User: An arginine on one of the target's strands, flanked by oily side chains from the binder, lies under the long first helix of this minibinder. The target is an SRPBCC family protein from Alphaproteobacteria, possibly just one domain of it.

Target sequence: MIYHEHTRSIDATPEEVWSVLGRFMHIDEFAPEVKSVDALTDGADGRGSKRRCHFENGTSLVEEVIDWQANRGYTVRLSEMAAMPLREANAGIAIEPLARGRSKVRRGMQYRVKYGPLG

Starting binder: MKKKKKKKLAKELAVFMAASDFVWLIQSIKDSNGNPEEAEEFIEFYSGDDPEIKEFLEKAFSLVGNPEELIKFLEENQEVLEKLMKKIFQ

A model of the two together, with the target as the first chain:
Amino acid sequence: MIYHEHTRSIDATPEEVWSVLGRFMHIDEFAPEVKSVDALTDGADGRGSKRRCHFENGTSLVEEVIDWQANRGYTVRLSEMAAMPLREANAGIAIEPLARGRSKVRRGMQYRVKYGPLG
Amino acid sequence: MKKKKKKKLAKELAVFMAASDFVWLIQSIKDSNGNPEEAEEFIEFYSGDDPEIKEFLEKAFSLVGNPEELIKFLEENQEVLEKLMKKIFQ
């Protein structure tokens, strides 16, 4: 599987970053491309939590939490990804504390690609 | 944290996430078989008749080998990036 990651320093504490990113069932409030979210699981967010993200074109995808560390990040497995050229994908976010109340945010993706148009 | 500061933080995070996801999307196209036809097909499909998106995509693909420059370009062109991400999921 292929892996890529990128990082960015953010002028906010890990807890402040998490107050945005950790609201797993409410990503549509902050991600403009997400029209709405259906919570597919009940209870507190964590491993096994599952959401369906709906987009403006009526398509959707499903994300299931496979790792969850409050104030530090999570990893999801993506499925039902009709609009993407991917077979298997995990996406992650990690939050590392930095000095003076700042954070380093890491976005990572692990995936296999479809083989061309015949895929 | 104030509502206004939280919205500013959320916007900054959303842009970073979108740019990062976009980088691995175009990098994965390049990695899949190195076929320039695949990049041209991607550009043609998602630009449609919008020359701003076409020019943006051509520039982004030209920077794939320099990811720091690519991320900077994407973050400096947030409005086009957001329009394109909506098209991809449209």
């Amino acid at each position: 599987m292929i892996y890529h990651e990128h990082t960015r320093s953010i002028d906010a504490t890990p807890e402040e970053v998490w107050s945005v990113l950790g609201r797993f069932m409410h990503i549509d409030e902050f991600a403009p491309e997400v029209k709405s979210v259906d919570a597919l699981t009940d209870g507190a967010d964590g491993r096994g939590s599952k959401r369906r993200c709906h987009f403006e074109n009526g398509t959707s995808l499903v994300e299931e939490v496979i790792d969850w560390q409050a104030n530090r990040g999570y990893t999801v497995r993506l499925s039902e990804m009709a609009a993407m050229p991917l077979r298997e994908a995990n996406a992650g976010i990690a939050i590392e504390p930095l000095a003076r109340g700042r954070s380093k945010v890491r976005r990572g993706m692990q995936y296999r690609v479809k083989y061309g148009p015949l895929g | 944290m104030k509502k206004k500061k939280k919205k500013k933080l959320a916007k900054e995070l959303a842009v970073f996430m979108a740019a990062s996801d976009f980088v691995w999307l175009i990098q994965s196209i390049k990695d899949s078989n190195g076929n320039p036809e695949e990049a041209e097909e991607f550009i043609e499909f998602y630009s449609g008749d919008d020359p701003e998106i076409k020019e943006f995509l051509e520039k982004a693909f030209s920077l794939v080998g320099n990811p720091e420059e690519l991320i900077k370009f994407l973050e400096e062109n947030q409005e086009v990036l957001e329009k394109l991400m909506k098209k991809i999921f449209q």

How do they meet?

Model: That arginine is the target's R107. The binder's helix 1 runs from the target helix bearing E16 and V20 across the strands bearing H4, H6, R8 and R107. Helix 4 also reaches H6 and R8, while the binder's tail lies by the target's P32 and F55. All structures and binding outcomes here are computational predictions, not experimental measurements. Mutations always refer to the binder, and each mutant is compared with the baseline, the best design so far.

User: What's F16→E/M17→A/I71→L likely to do to binding?

Model: Likely diminish it sharply, and the mutant has no reliable placement. In the baseline, F16 lies against target H6, T7, R8, V105 and R107, M17 against I93 and R107, and I71 against H6. Stripping two large hydrophobic groups from mid-helix is a plausible cause, though the three mutations aren't separated.

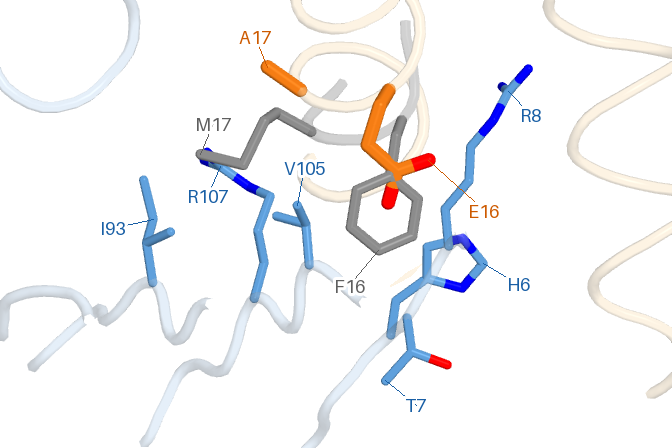
F16→E and M17→A near target R8, I93, V105 and R107, with old side chains gray, new ones orange and target residues blue. Here and below, any dashes link polar atoms that lie close in one sampled model; the text goes by what most predictions agree on, which may be fewer bonds.

User: Explain briefly how K6→L/E38→G changes binding.

Model: It leaves predicted binding about as is. K6 rests on target S19 and V20, which leucine only grazes, and position 38 in helix 2 has no lasting contact either way. The lysine's contact seems dispensable.

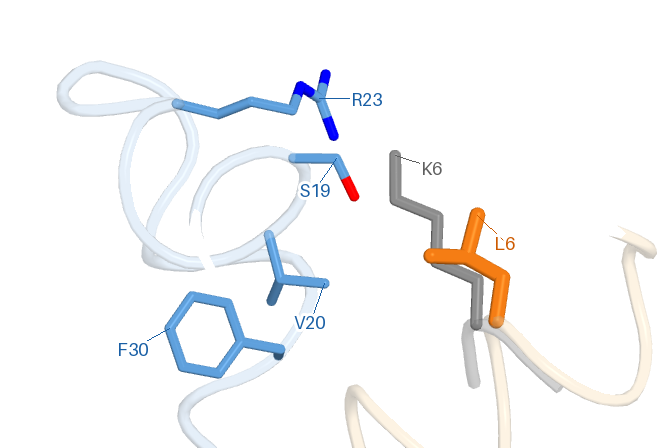
K6→L beside target S19 and V20.

User: Is the interaction likely to be reinforced by V23→N/L25→I/D31→L?

Model: No, likely left as is. In helix 1, position 23 trades contact with target H6 for a brush with H4, and 25 stays clear. Leucine at 31 still meets target I2 but cannot keep aspartate's hydrogen bond to H4, apparently at little net cost.

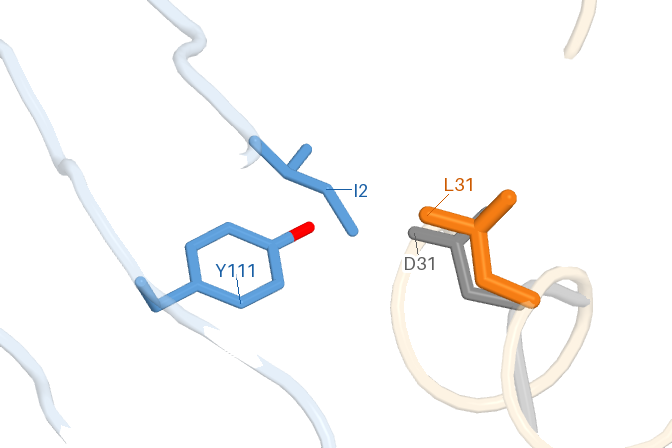
D31→L near target I2 and Y111, with the old binder overlaid on the new pose.

User: What does Q27→N/E38→I do to binding?

Model: Nothing notable; predicted binding holds steady. The shorter amide at 27 still reaches target H4, and 38 remains outside the interface.

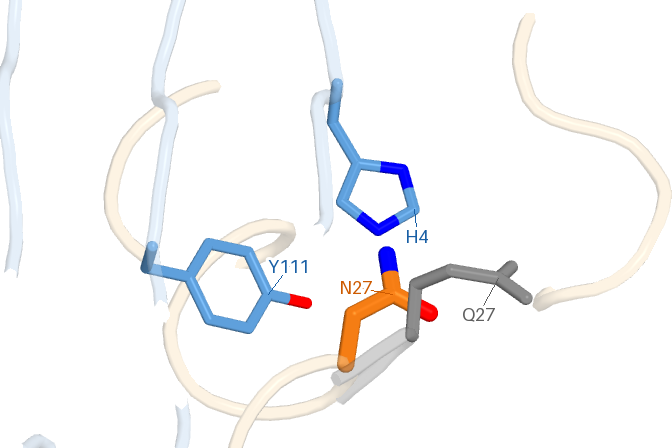
Q27→N near target H4 and Y111.

User: Any binding benefit from E41→K/F89→I?

Model: No predicted benefit, no harm. The charge reversal in helix 2 is away from the target. In the tail, F89 lies on target E33 and F55, with a backbone hydrogen bond to N57. Isoleucine meets F55, T59 and A83 instead, suggesting that a ring is optional here.

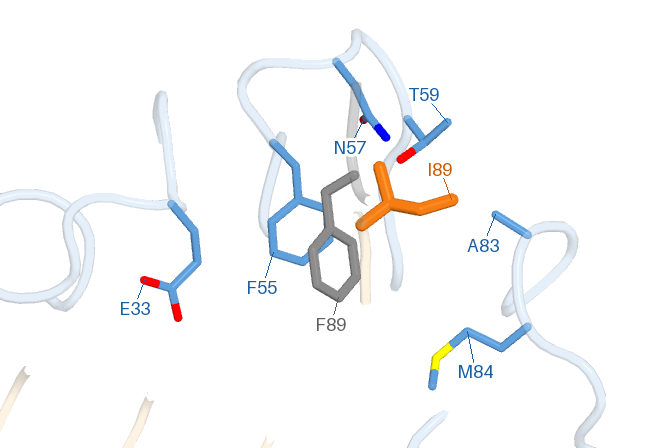
F89→I among target E33, F55, N57, T59 and A83.

User: What's D21→N/W24→F/S28→A likely to do to binding?

Model: Likely enhance it, so this becomes the baseline. D21's salt bridge to target R107 gives way to asparagine hydrogen bonds with both R107 and E33. W24 lies against target M84, L86, M109 and Y111, whereas the smaller phenylalanine settles on H4, H6, R107, G108 and M109. Position 28 goes from resting on target Y111 to skimming it. A neutral amide may suit a spot between opposite charges, but the credit belongs to the trio.

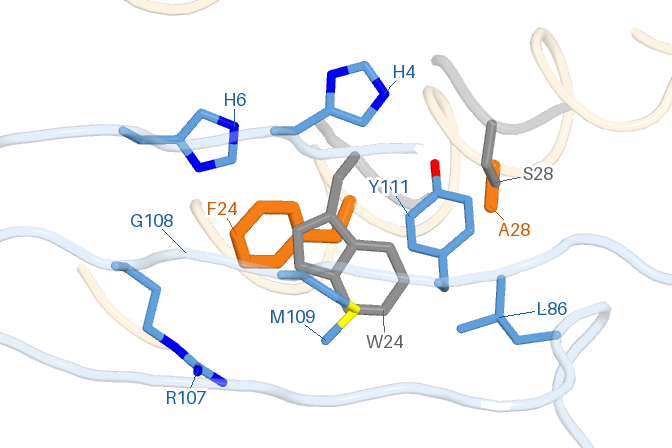
W24→F and S28→A near target H4, H6, L86, R107, M109 and Y111.

User: How does K4→L/I29→F/N33→G change binding?

Model: It's expected to leave binding as is. None of these positions, two in helix 1 and one in the following loop, holds a contact before or after. F89's backbone bond to target N57 drops out without evident cost.

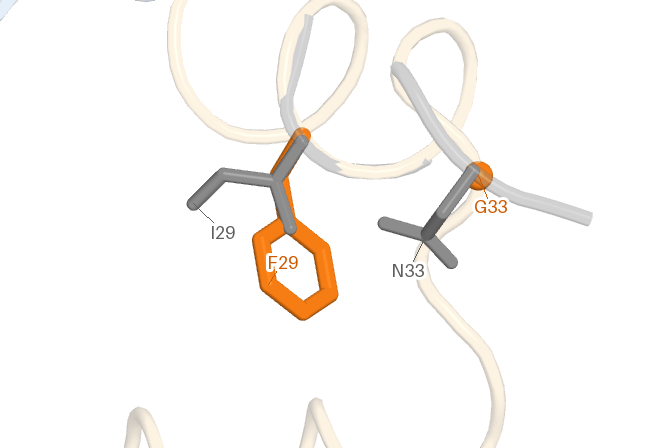
N33→G and I29→F, with no target residue near enough to draw.

User: Is the interaction likely to be reinforced by K5→F/L13→Q/F24→M?

Model: No, likely undermined, and the binder shifts. Position 5 exchanges a salt bridge with target E16 for packing around it. L13 sits among the target's hydrophobic I10, V17, V20 and L21, while glutamine bonds to E33 and R107 instead. Methionine at 24 keeps target M109 but leaves H4, H6 and R107 for L86 and Y111. Vacating the oily patch may be costly, though all three mutations alter contacts.

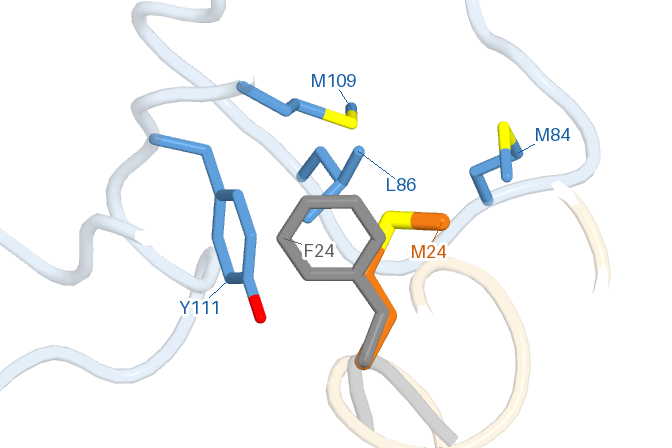
F24→M near target M84, L86, M109 and Y111, with the old binder overlaid on the new pose.

User: What does M1→A/F16→P do to binding?

Model: It greatly weakens predicted binding, leaving no dependable pose. The baseline's M1 touches target E16, and F16 covers the strands around R8 and V105. Proline removes that ring and also lacks the backbone NH a helix needs, making it the likelier culprit.

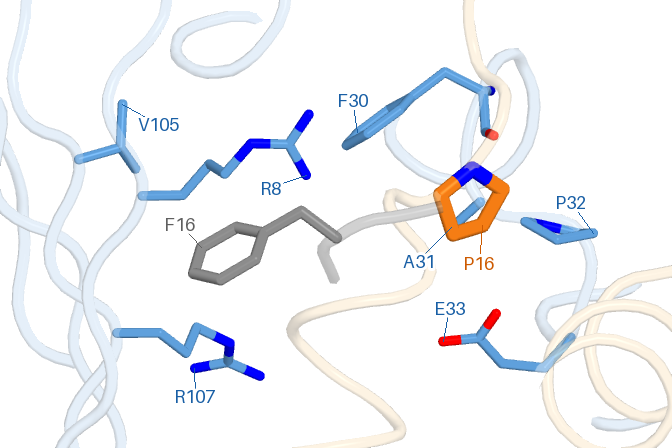
F16→P near target R8, V105 and R107, with the mutant overlaid on the earlier design's pose.

User: Any binding benefit from S20→T/I29→F/Q78→P?

Model: Yes, a predicted benefit, and all three carry forward. S20 hydrogen-bonds to target H6 and touches R107. Threonine, with its extra methyl, packs against both and bonds to R107, which also gains a backbone hydrogen bond with binder M17. F29 only grazes target P85, and 78 in helix 5 stays out of contact. Threonine is the most direct explanation, though it isn't tested alone.

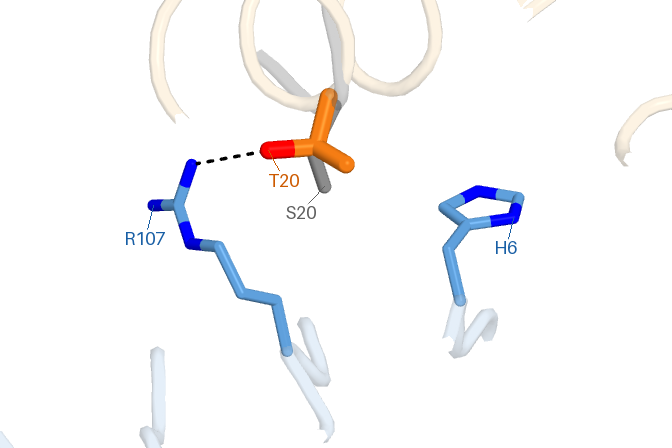
S20→T beside target H6 and R107.

User: What's A10→E/F89→M likely to do to binding?

Model: Likely nothing. Glutamate touches target V20 as alanine does. Methionine covers target E33 and F55 much like the ring, and the backbone bond to N57 returns. Both positions appear tolerant.

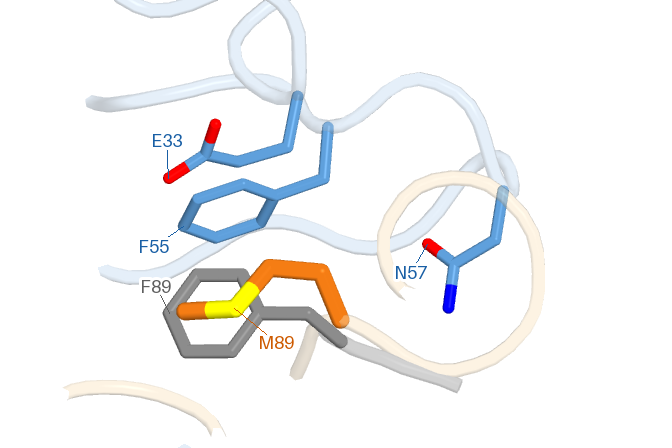
F89→M near target E33, F55 and N57.

User: Explain briefly how E12→D/L13→F/Q90→T changes binding.

Model: It erodes predicted binding. Aspartate, one carbon shorter, loses E12's salt bridge to target R8 and its contact with I10. Phenylalanine at 13 keeps target I10 and V17 but trades V20 and L21 for V105, which binder F16 no longer touches. The terminal residue stays marginal. Short reach at 12 or crowding at 13 could each be responsible.

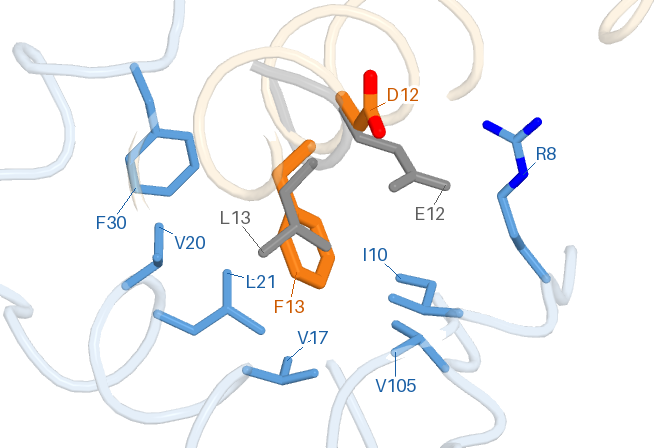
L13→F and E12→D near target R8, I10, V17, V20, L21 and V105.

User: Is the interaction likely to be reinforced by A10→W/L13→V/K86→Y?

Model: No, likely left as is. Tryptophan extends from target V20 to E29 and F30, while valine keeps V20 and L21 but gives up I10 and V17. Tyrosine in helix 5 rests on target E56, which lysine only brushes. Gains and losses may cancel.

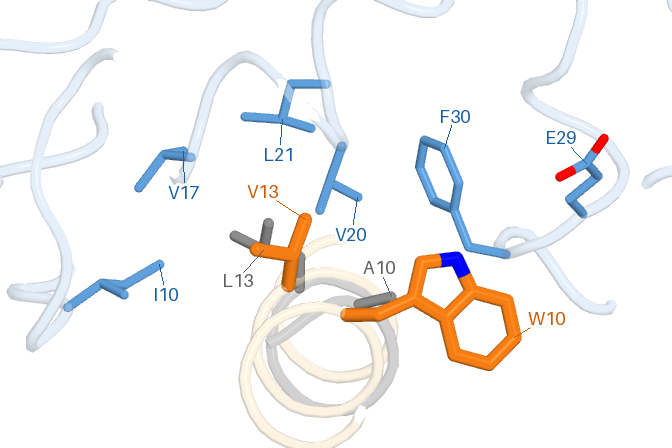
L13→V and A10→W near target I10, V17, V20, L21, E29 and F30.

User: What does N33→G/E75→Q/E82→I do to binding?

Model: It strengthens predicted binding and sets a new baseline. In helix 4, E75's salt bridge to target R8 becomes a glutamine hydrogen bond. In helix 5, position 82 still meets target P32, now with an apolar side chain that plausibly suits the proline ring better. Position 33 stays clear, and binder M17 picks up target F30. Which mutation matters most is unresolved.

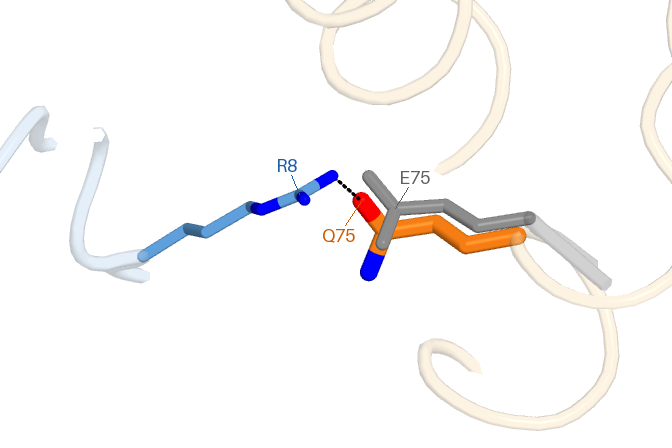
E75→Q beside target R8.

User: Any binding benefit from E12→D/I71→W?

Model: None. It's a predicted liability. Aspartate keeps the salt bridge to target R8 this time but again loses I10. Tryptophan meets target H6 as isoleucine does, while binder K6 and A10 come off V20. The shorter acid or the added bulk may be tilting helix 1.

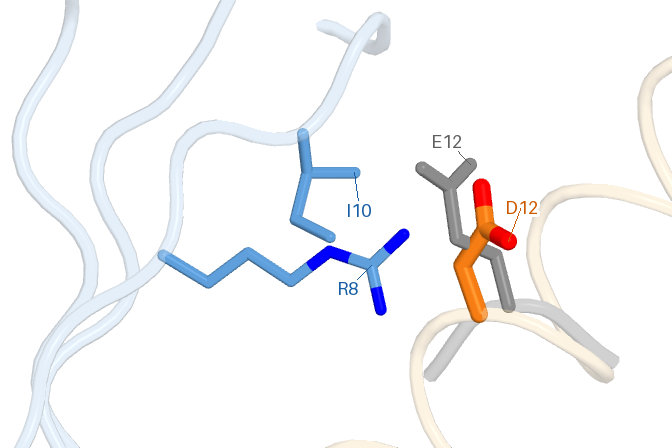
E12→D near target R8 and I10.

User: What's F16→R/Q27→T/F29→L likely to do to binding?

Model: Likely diminish it severely. Arginine abandons the ring's seat on target V105 and R107 and puts a positive charge beside R8. That repulsion probably outweighs its new contact with I10 and hydrogen bond to the S9 backbone. Threonine at 27 also loses a hydrogen bond to target H6, while 29 remains peripheral.

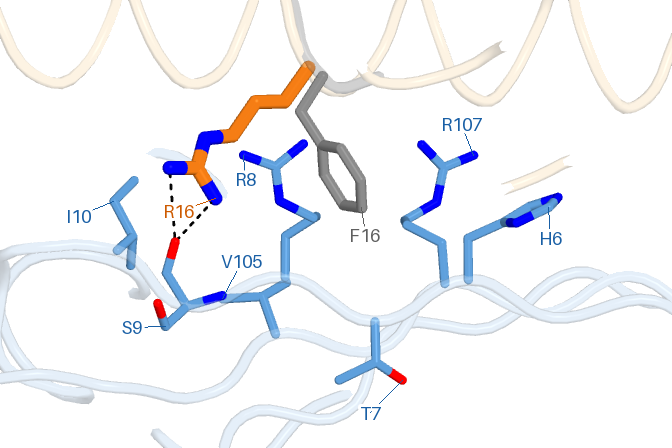
F16→R among target R8, S9, I10, V105 and R107.

User: How does A14→G/F89→A change binding?

Model: It's predicted to boost binding, and both mutations are kept. Each trims a contact: 14 now only skims target F30, and 89 leaves E33 and F55 and loses its bond to N57. Meanwhile binder M17 reaches target I27, and Q90 takes over F55. Less bulk may let neighbors settle, but the contacts don't fully explain the gain.

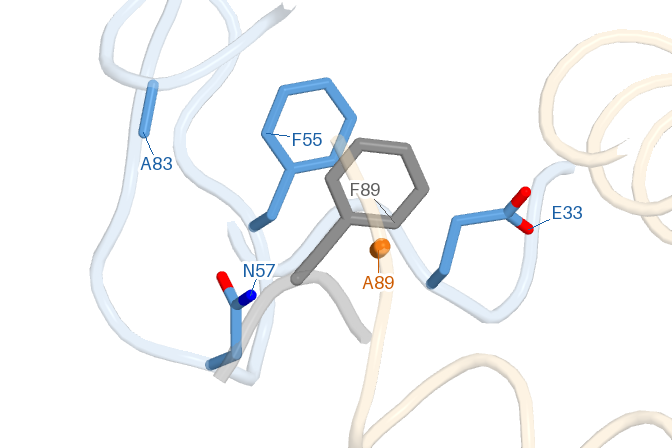
F89→A near target E33, F55, N57 and A83.

User: Is the interaction likely to be reinforced by A18→G/D31→E/I82→R?

Model: No, likely undermined, and badly. Position 18 grazes target E33 either way, and glutamate at 31 keeps the hydrogen bonds to H4 and Y111. Arginine at 82 largely lets go of target P32. Binder M17 loses target I27 and its backbone bond to R107, and Q27 loses its bond to H6. A second glycine may loosen helix 1, though that is conjecture.

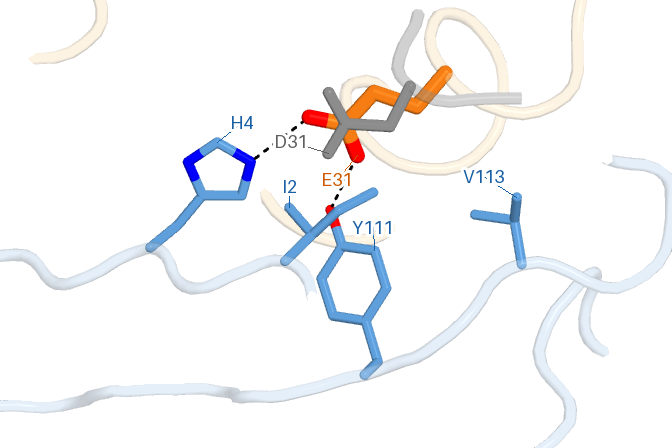
D31→E near target I2, H4, Y111 and V113.

User: What does A10→L/A18→S/I71→A do to binding?

Model: It weakens predicted binding, despite some new contacts. Leucine adds target F30 to V20, and serine hydrogen-bonds to E33. Alanine at 71, however, hardly reaches target H6, and binder K6 and L9 lose contacts with the target helix. Since position 10 accepts even tryptophan elsewhere, I'd suspect 71 or 18 first.

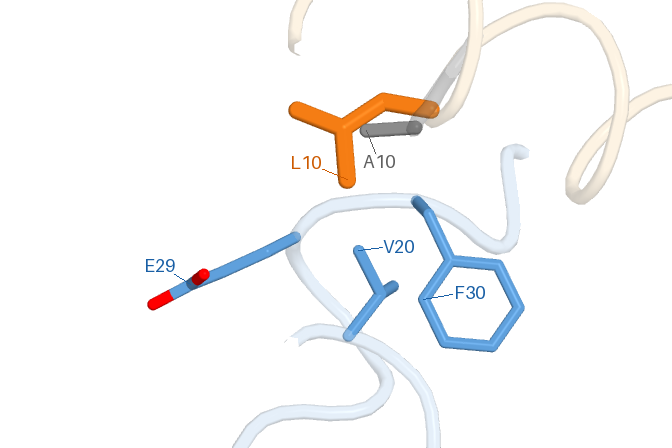
A10→L near target V20, E29 and F30.

User: Which design comes out best overall?

Model: The one combining D21→N/W24→F/S28→A, S20→T/I29→F/Q78→P, N33→G/E75→Q/E82→I and A14→G/F89→A. It is predicted to bind far better than the starting design, with a confidently modelled interface.

Final binder: MKKKKKKKLAKELGVFMAATNFVFLIQAFKDSGGNPEEAEEFIEFYSGDDPEIKEFLEKAFSLVGNPEELIKFLQENPEVLIKLMKKIAQ

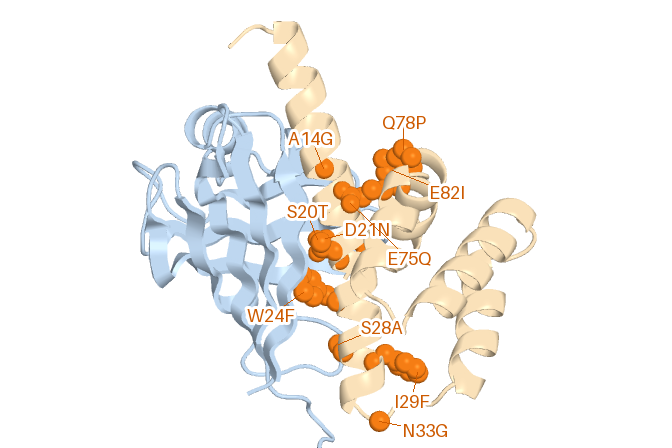
The final complex, with the target pale blue, the binder pale orange and side chains that differ from the start as orange spheres.

User: So what does this target want from a binder?

Model: The predictions favor a long helix with a hydrophobic middle, although mutations come in groups, so each preference is an inference. Binder F16 over target R8, V105 and R107 looks central, since every mutant replacing it fares far worse. Beside it, the models favor a medium aliphatic residue at 13 for the target's V20 and L21 patch, methionine at 17 toward I27 and F30, and phenylalanine at 24 against H4, H6 and M109.

Around target R107, they favor neutral hydrogen bonders, T20 and N21. Target R8 is best served by the reach of binder E12, with Q75 alongside. Isoleucine suits 71 against target H6 and 82 against P32. Position 10 is permissive, and 89 needs no large side chain.

They disfavor charge or proline at 16, glutamine or phenylalanine at 13, aspartate at 12, and much larger or smaller residues at 71. The combination of glycine at 18, glutamate at 31 and arginine at 82 is also best avoided. Extra contacts alone don't guarantee stronger predicted binding, especially when helix 1 loses its hold elsewhere.